Mutations in a nanobody modelled against an Aquimarina DUF4248 domain-containing protein

The target was a DUF4248 domain-containing protein from Aquimarina.

Target sequence: MSGTIGKTNKRYKAVSKTVLHQAYQCSPYTFRQWIKKINRKLGSYSGGLYTPKQVKIIIDHLGEPPLLEDVIYQSKY

Starting nanobody, numbered sequentially along the chain: QVQLQESGGGLVQAGGSLKLSCTASGLISDLLTVGWFRQIARKKREFVASIMGDRAYLNYLDSVKGRFIISRDDAKNTLYLQMNSLKPEDTAVYYCAAAKKFSRNSEEEDFDYWGQGTQVTVSS

This is the structural model for those sequences.
């Protein structure tokens, strides 16, 4: 990208709640408690997946999970 | 909002053991990364050990693996560092540190809260 300021362009996958809490290596209950404060910011959950935008919101809130590879694409461009 | 206080530092002979404690003023369970850093004289502060999340992810500096054990006691709101087989090279000020978020790369900049440090001196 022309004018890129950051050092890495990460593309988040659309992933299920299960994939996401497993990336953080925690139970579904624990994960739900960790994201409780941002539920309003996350908006609607549809199709059994978080959108890439919602995944970014979660990662911005919690930090990058230990198994980050499960929720990102490698840069291709 | 969270205050961290280290204790347990001191003078110990090489080969000895020491256990550091770090108590928190807020709930340690609300902190997604907790850990220890150390500063050896005239060097940058370096990562020693951390726990992320529900204790599923323990990280150690390679030079302390097998000798140091990080742990926590949620009932006492306390983080520990058991240091065994101590070497003179382990002489440093040890800092307790914590972050609201996962700190995947164990970088100093990811940590929001710091203790004031406790001196560990290992004599030859």
């Amino acid at each position: 990208m022309s004018g890129t300021i950051g050092k890495t362009n990460k593309r988040y996958k659309a992933v299920s709640k299960t994939v996401l809490h497993q990336a953080y290596q925690c139970s579904p209950y624990t994960f739900r408690q960790w994201i409780k404060k941002i539920n309003r910011k996350l908006g609607s959950y549809s199709g059994g997946l978080y959108t890439p935008k919602q995944v970014k919101i979660i990662i911005d809130h919690l930090g990058e999970p230990p198994l980050l590879e499960d929720v990102i694409y490698q840069s291709k461009y | 909002q969270v205050q961290l206080q280290e204790s347990g530092g001191g003078l110990v002979q090489a080969g000895g053991s020491l256990k550091l404690s770090c108590t928190a003023s807020g709930l340690i369970s609300d902190l997604l990364t907790v850990g220890w850093f150390r500063q050896i004289a005239r060097k940058k502060r370096e990562f020693v050990a951390s726990i992320m999340g529900d204790r599923a992810y323990l990280n150690y500096l390679d030079s302390v693996k097998g000798r140091f054990i990080i742990s926590r006691d949620d009932a006492k709101n306390t983080l520990y560092l058991q240091m065994n087989s101590l070497k003179p090279e382990d002489t440093a000020v040890y800092y307790c540190a914590a972050a609201k978020k996962f700190s995947r790369n164990s970088e100093e900049e990811d940590f929001d809260y710091w203790g004031q440090g406790t001196q560990v001196t290992v004599s030859s």

All structures and effects on binding described here are estimates from structure prediction, and none was measured.

(1) The first mutant changed the starting nanobody by G to L at position 53, Y to R at position 57 and F to G at position 102. It was predicted to bind far more weakly, and the starting design remained the template. In that design, G53 of CDR2 grazed the target's W34, and Y57 lay against its Q25 and P66. F102 of CDR3 rested on the target's Y24, W34 and P66 and formed a backbone-to-backbone hydrogen bond with its L62. The mutant could not be placed reliably, plausibly because glycine left this hydrophobic patch uncovered.

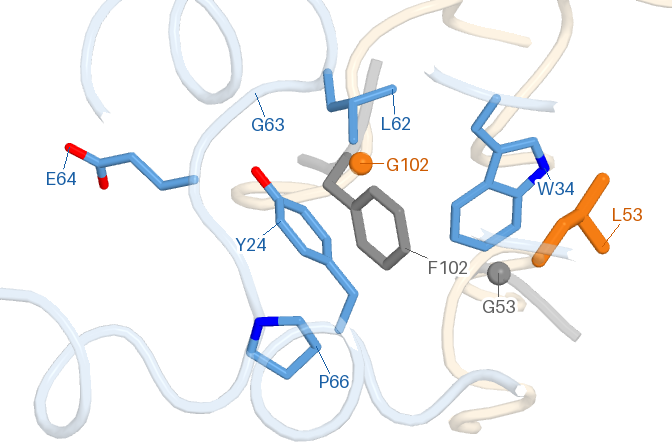
F to G at position 102 and G to L at position 53, overlaid on the template's pose, with old side chains in gray, new ones in orange and target residues, including Y24, W34 and P66, in blue. Dashes in these pictures mark polar contacts in a single prediction; some don't hold up in repeat predictions, and the text doesn't count them.

(2) D to E at position 30, A to G at position 56 and D to E at position 110 were favored by the calculation and became part of the template. Neither acidic position touched the target steadily, before or after. Glycine gave up the contact of A56 with the target's Q25, while the neighboring binder residue R55 came to rest on the target's C26. A more flexible CDR2 may have allowed this shift, although the contacts did not clearly explain the gain.

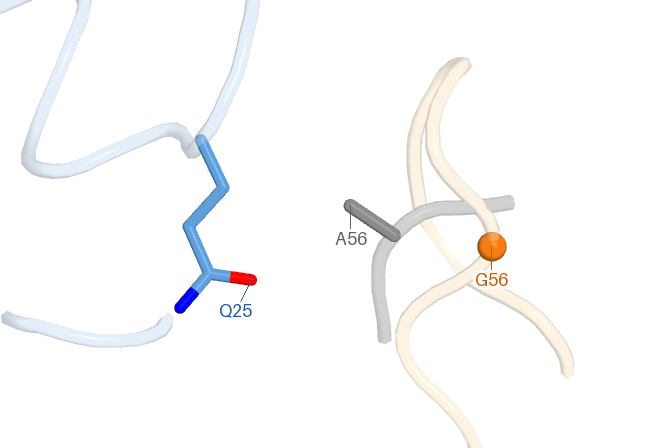
A to G at position 56, beside the target's Q25.

(3) Combining L to F at position 32, D to L at position 54 and F to L at position 102 was predicted to be very harmful. The template's L32, in CDR1, touched the target's W34 and L62, while its D54 lay against W34 and hydrogen-bonded to the target's T30. No dependable pose emerged for the mutant. Leucine could supply neither that side-chain hydrogen bond nor the flat aromatic face of F102, and either loss may have mattered.

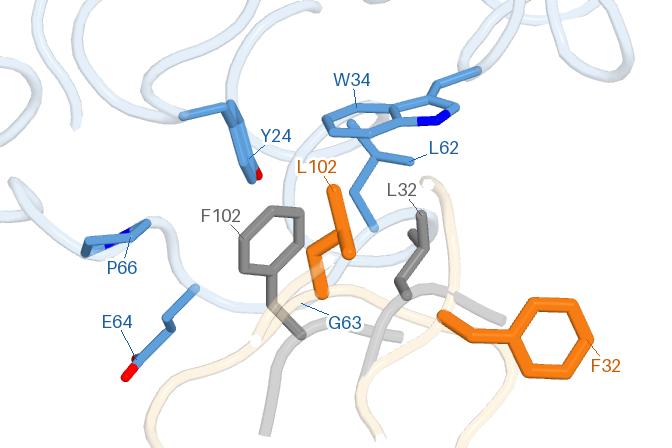
F to L at position 102 and L to F at position 32, overlaid on the template's pose near the target's Y24, W34 and L62.

(4) The calculation strongly disfavored D to G at position 54, R to Q at position 55 and R to Y at position 104. The template's R104, in CDR3, lay along the target's E64 and L68 and hydrogen-bonded to the backbone of its P65. The mutant retained F102 yet had no trustworthy pose, suggesting that the ring alone was insufficient. It lacked both the side chain that bonded to the target's T30 and a positive charge beside its acidic E64.

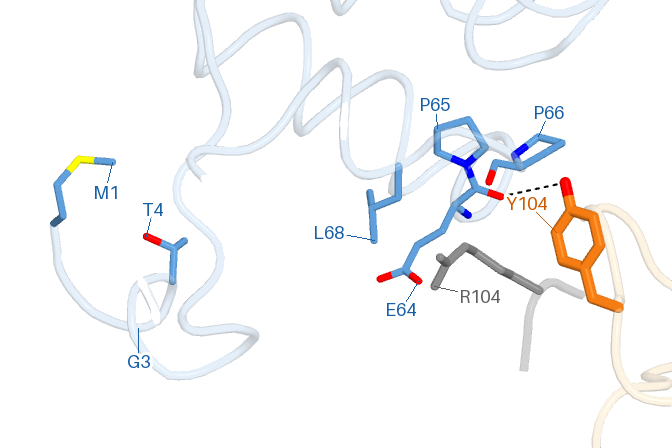
R to Y at position 104, with the target's E64, P65, P66 and L68.

(5) With D to E at position 54, Y to I at position 57 and F to I at position 102, the nanobody was predicted to bind much more weakly. Its placement was uncertain. Glutamate preserved the acid next to the target's T30, but both aromatic rings that had touched the target's P66 were gone. Rings stack well against proline, and branched isoleucine may have been a poor substitute at one or both positions.

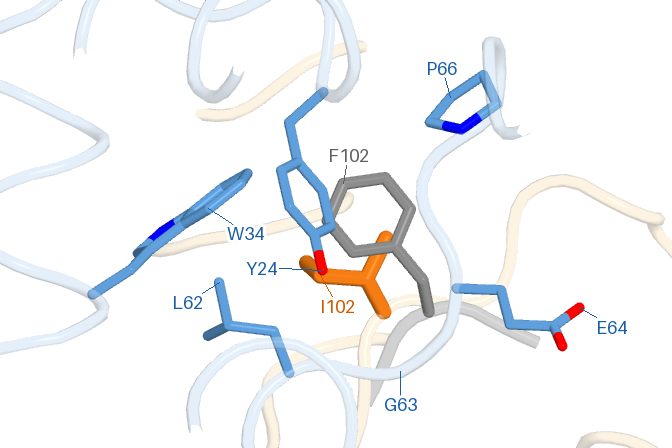
F to I at position 102, facing the target's Y24, W34 and P66.

(6) D to R at position 54, F to M at position 102 and R to F at position 104 were heavily disfavored, and no convincing complex was obtained. The mutations reversed the charge near the target's T30, replaced the rigid ring on its Y24 and W34 with a flexible chain, and removed the side chain suited to bonding with its P65 backbone. Their effects could not be separated.

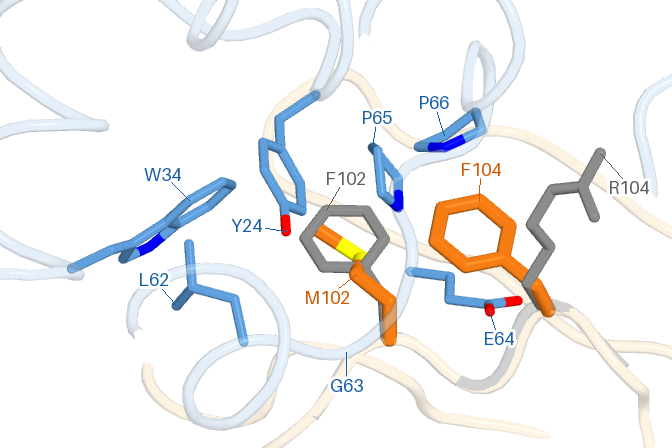
R to F at position 104 and F to M at position 102, overlaid on the template's pose by the target's Y24, W34, E64 and P65.

(7) A large predicted loss of binding followed R to Q at position 55, K to L at position 101 and F to K at position 102. The template's K101 had hydrogen-bonded to the backbone of the target's D60 and lain across its H61, L62 and G63. Leucine had no amine for that bond, and lysine at position 102 would have brought a charge onto a hydrophobic patch. Either might explain why the mutant had no settled pose.

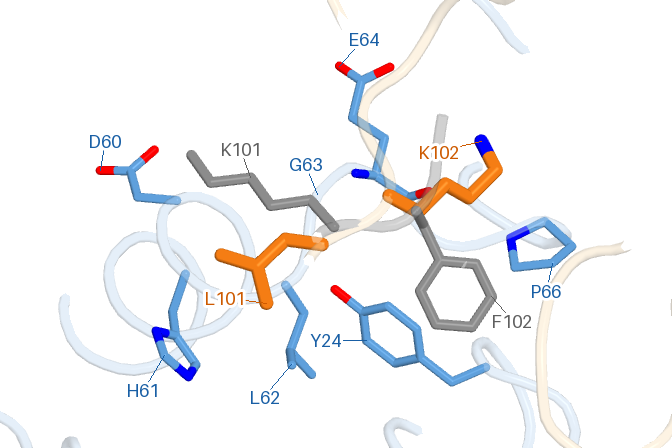
F to K at position 102 and K to L at position 101, overlaid on the template's pose near the target's Y24, D60, H61 and L62.

(8) The mutant carrying L to I at position 32, D to E at position 54 and N to Y at position 105 was predicted to bind more tightly and became the template. Its I32 kept the target's W34 but no longer reached L62. The longer E54 retained the contacts with the target's T30 and W34, and added one with C26 and a hydrogen bond to the S27 backbone. Where N105 had only brushed the target's E64, Y105 lay against it and hydrogen-bonded to it, and the binder's R104 gained a salt bridge to the same glutamate.

These additions presumably outweighed the lost contacts of the binder's R55 with the target's C26 and of K101 and F102 with its G63, as well as a new approach of like charges between the binder's K100 and the target's K37. Since E54 had also appeared in mutant 5, the isoleucines were the likelier cause of that earlier loss.

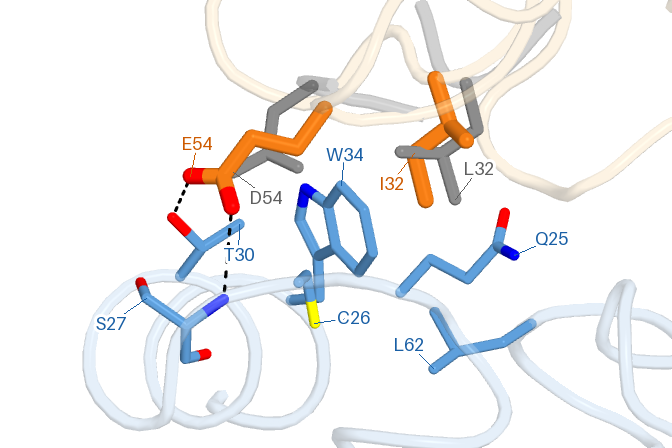
D to E at position 54 and L to I at position 32, with the target's C26, S27, T30, W34 and L62.

(9) E to Q at position 30, R to H at position 55 and F to M at position 102 were predicted to do considerable harm. In the updated template, E30 formed a salt bridge with the target's K37, and R55 touched its Q25. The mutant, which could not be positioned with confidence, lacked the charge for that bridge. It also shared M102 with mutant 6, consistent with a need for the ring.

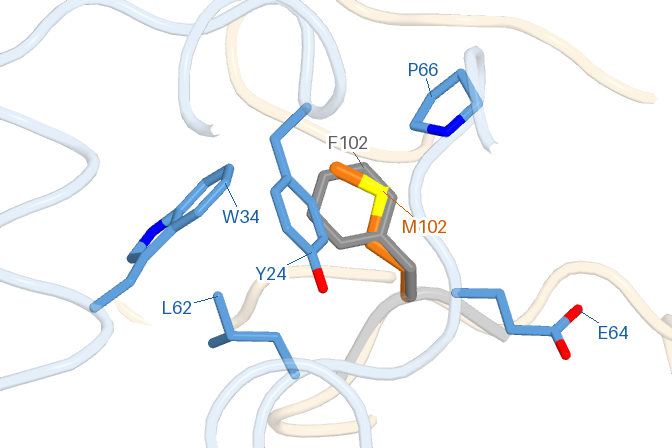
F to M at position 102, near the target's Y24, W34 and P66.

(10) I to P at position 32, F to P at position 102 and Y to F at position 105 were strongly disfavored by the calculation, leaving no credible pose. Proline restricts the backbone and has no amide hydrogen, so it may have distorted both loops where they met the target's W34 and disturbed the backbone bond to its L62. F105 also lacked the hydroxyl for bonding to the target's E64.

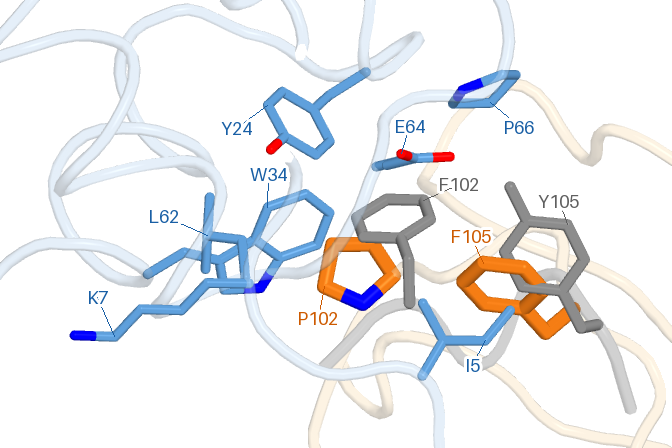
F to P at position 102 and Y to F at position 105, with the target's Y24, W34, L62 and E64.

(11) Much weaker binding was predicted for K to W at position 101, Y to L at position 105 and E to Q at position 107. Here the contacts could be compared directly. W101 touched only the target's L62, as the template's K101 did, and position 107 had no steady contact in either design. L105 lost both the packing and the hydrogen bond with the target's E64. This seemed the most likely cause, and a new contact between the binder's F102 and L62 did not compensate.

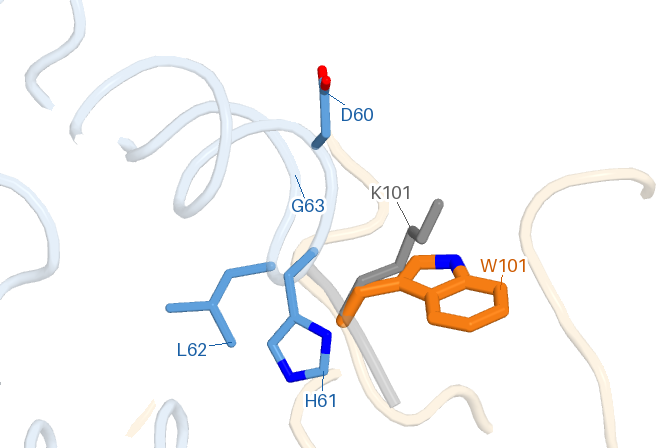
K to W at position 101, beside the target's H61, L62 and G63.

(12) The set of I to Y at position 32, K to N at position 101 and Y to H at position 105 was predicted to be severely harmful, and its pose was unresolved. Tyrosine may have been too bulky where I32 met the target's W34. The shorter asparagine and histidine may also have fallen short of the target's L62 and E64, respectively.

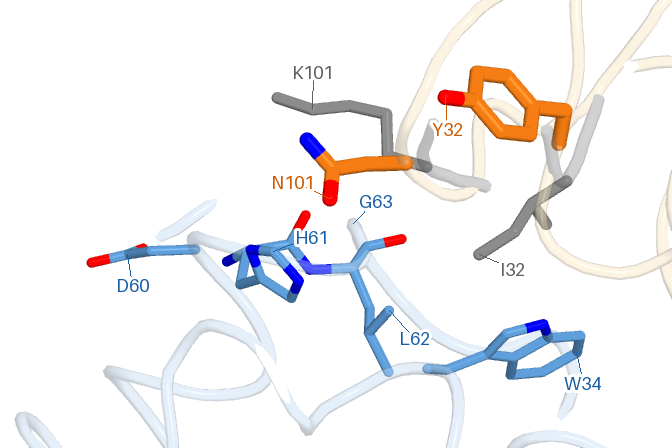
K to N at position 101 and I to Y at position 32, overlaid on the template's pose near the target's W34, H61 and L62.

(13) K to N at position 101, F to Y at position 102 and E to Q at position 107 yielded a mutant predicted to bind far more weakly. No reliable placement was found, even though position 102 stayed aromatic. The added hydroxyl may have fitted poorly among the target's Y24, W34 and P66, but the other two mutations had each occurred in a disfavored mutant and could also have been responsible.

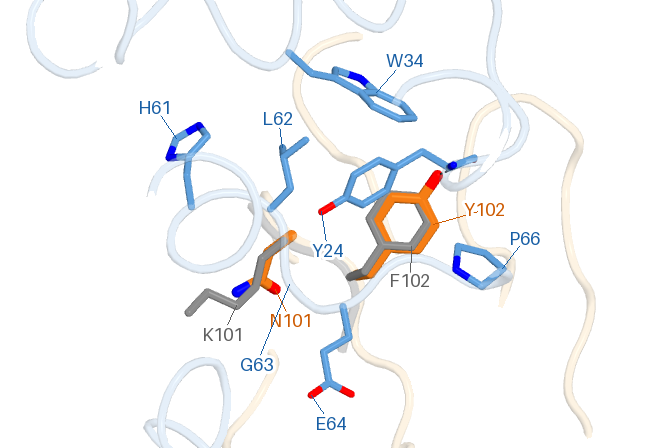
F to Y at position 102 and K to N at position 101, with the target's Y24, W34, L62 and P66.

(14) Although chemically conservative, I to L at position 32, R to K at position 104 and Y to F at position 105 were sharply disfavored. The binder's L32 still touched the target's W34. K104 stayed against the target's E64 and hydrogen-bonded to the backbone there and at P66, but the salt bridge and the bond to P65 disappeared. F105 left E64 for the target's L68. The binder's F102 regained the target's G63, and its K100 was no longer close to the target's K37. Because L32 had been tolerated earlier, the loss probably reflected the missing side-chain bonds to E64.

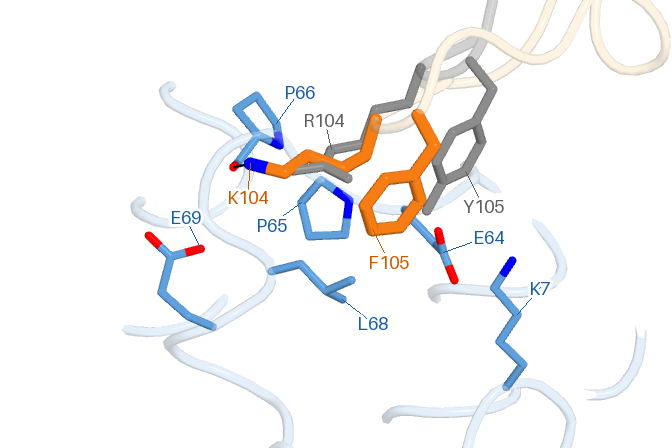
R to K at position 104 and Y to F at position 105, with the target's E64, P65, P66 and L68.

(15) The calculation rated E to P at position 30, K to Y at position 101 and R to N at position 104 as very harmful. The mutant had no well-defined pose. It had lost the charges that formed salt bridges with the target's K37 and E64, which may account for the result, although the new ring in place of K101, beside the target's L62, could have contributed.

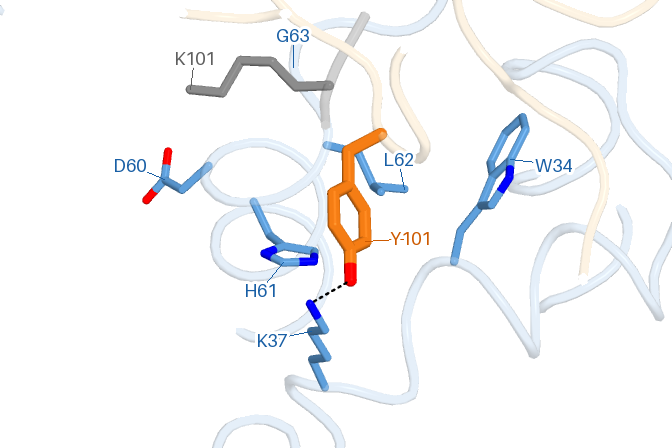
K to Y at position 101, near the target's D60, H61 and L62.

(16) R to I at position 55, Y to L at position 57 and E to R at position 107 were together predicted to be helpful and were retained. I55 kept the contact that R55 had made with the target's Q25. Y57 no longer touched the target steadily in the template, whereas L57 settled against the target's P66, a nonpolar surface suited to leucine. R107 only skimmed the target's I5, where E107 had made no steady contact. The renewed packing on P66 was a plausible source of the gain, but was not tested alone.

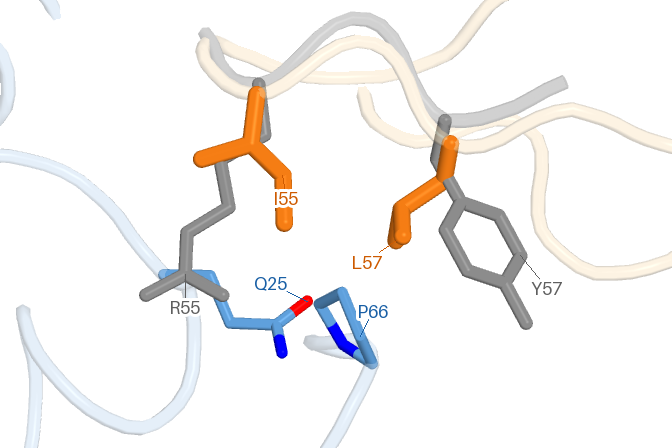
Y to L at position 57 and R to I at position 55, beside the target's Q25 and P66.

The best design overall was mutant 16, which accumulated the mutations of mutants 2, 8 and 16. It was predicted to bind far more tightly than the starting nanobody, with a confidently modelled interface.

Final sequence: QVQLQESGGGLVQAGGSLKLSCTASGLISELITVGWFRQIARKKREFVASIMGEIGLLNYLDSVKGRFIISRDDAKNTLYLQMNSLKPEDTAVYYCAAAKKFSRYSREEEFDYWGQGTQVTVSS

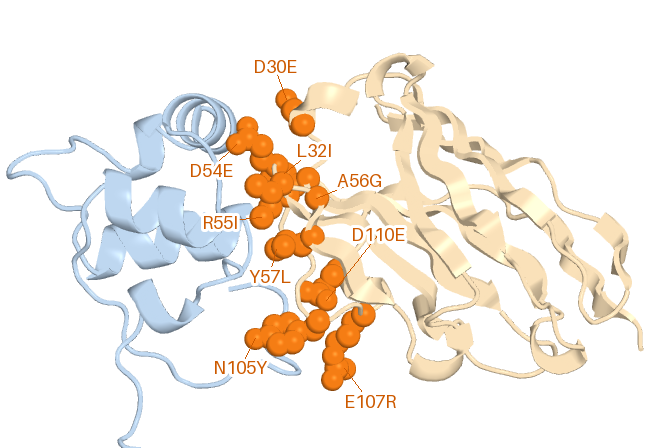
The final complex, with the target in pale blue, the nanobody in pale orange and the side chains that differ from the start as orange spheres.

For this target, the predictions favored a hydrophobic center flanked by polar bonds. Phenylalanine at binder position 102 covered the target's Y24, W34 and P66 while its backbone bonded to L62. Arginine at 104 and tyrosine at 105 both engaged the target's E64, and glutamate at 54 reached its T30 and S27 backbone. Around these, the favored design had aliphatic side chains at 32, 55 and 57 against the target's W34, Q25 and P66, respectively, lysine at 101 against its L62, and glutamate at 30 paired with its K37.

The predictions argued against replacing F102, K101 or R104, removing the acid at 54 or the tyrosine at 105, and placing an aromatic residue or proline at 32. Every mutant with such a change was strongly disfavored, but each carried other mutations too, so these preferences remained inferences from combinations.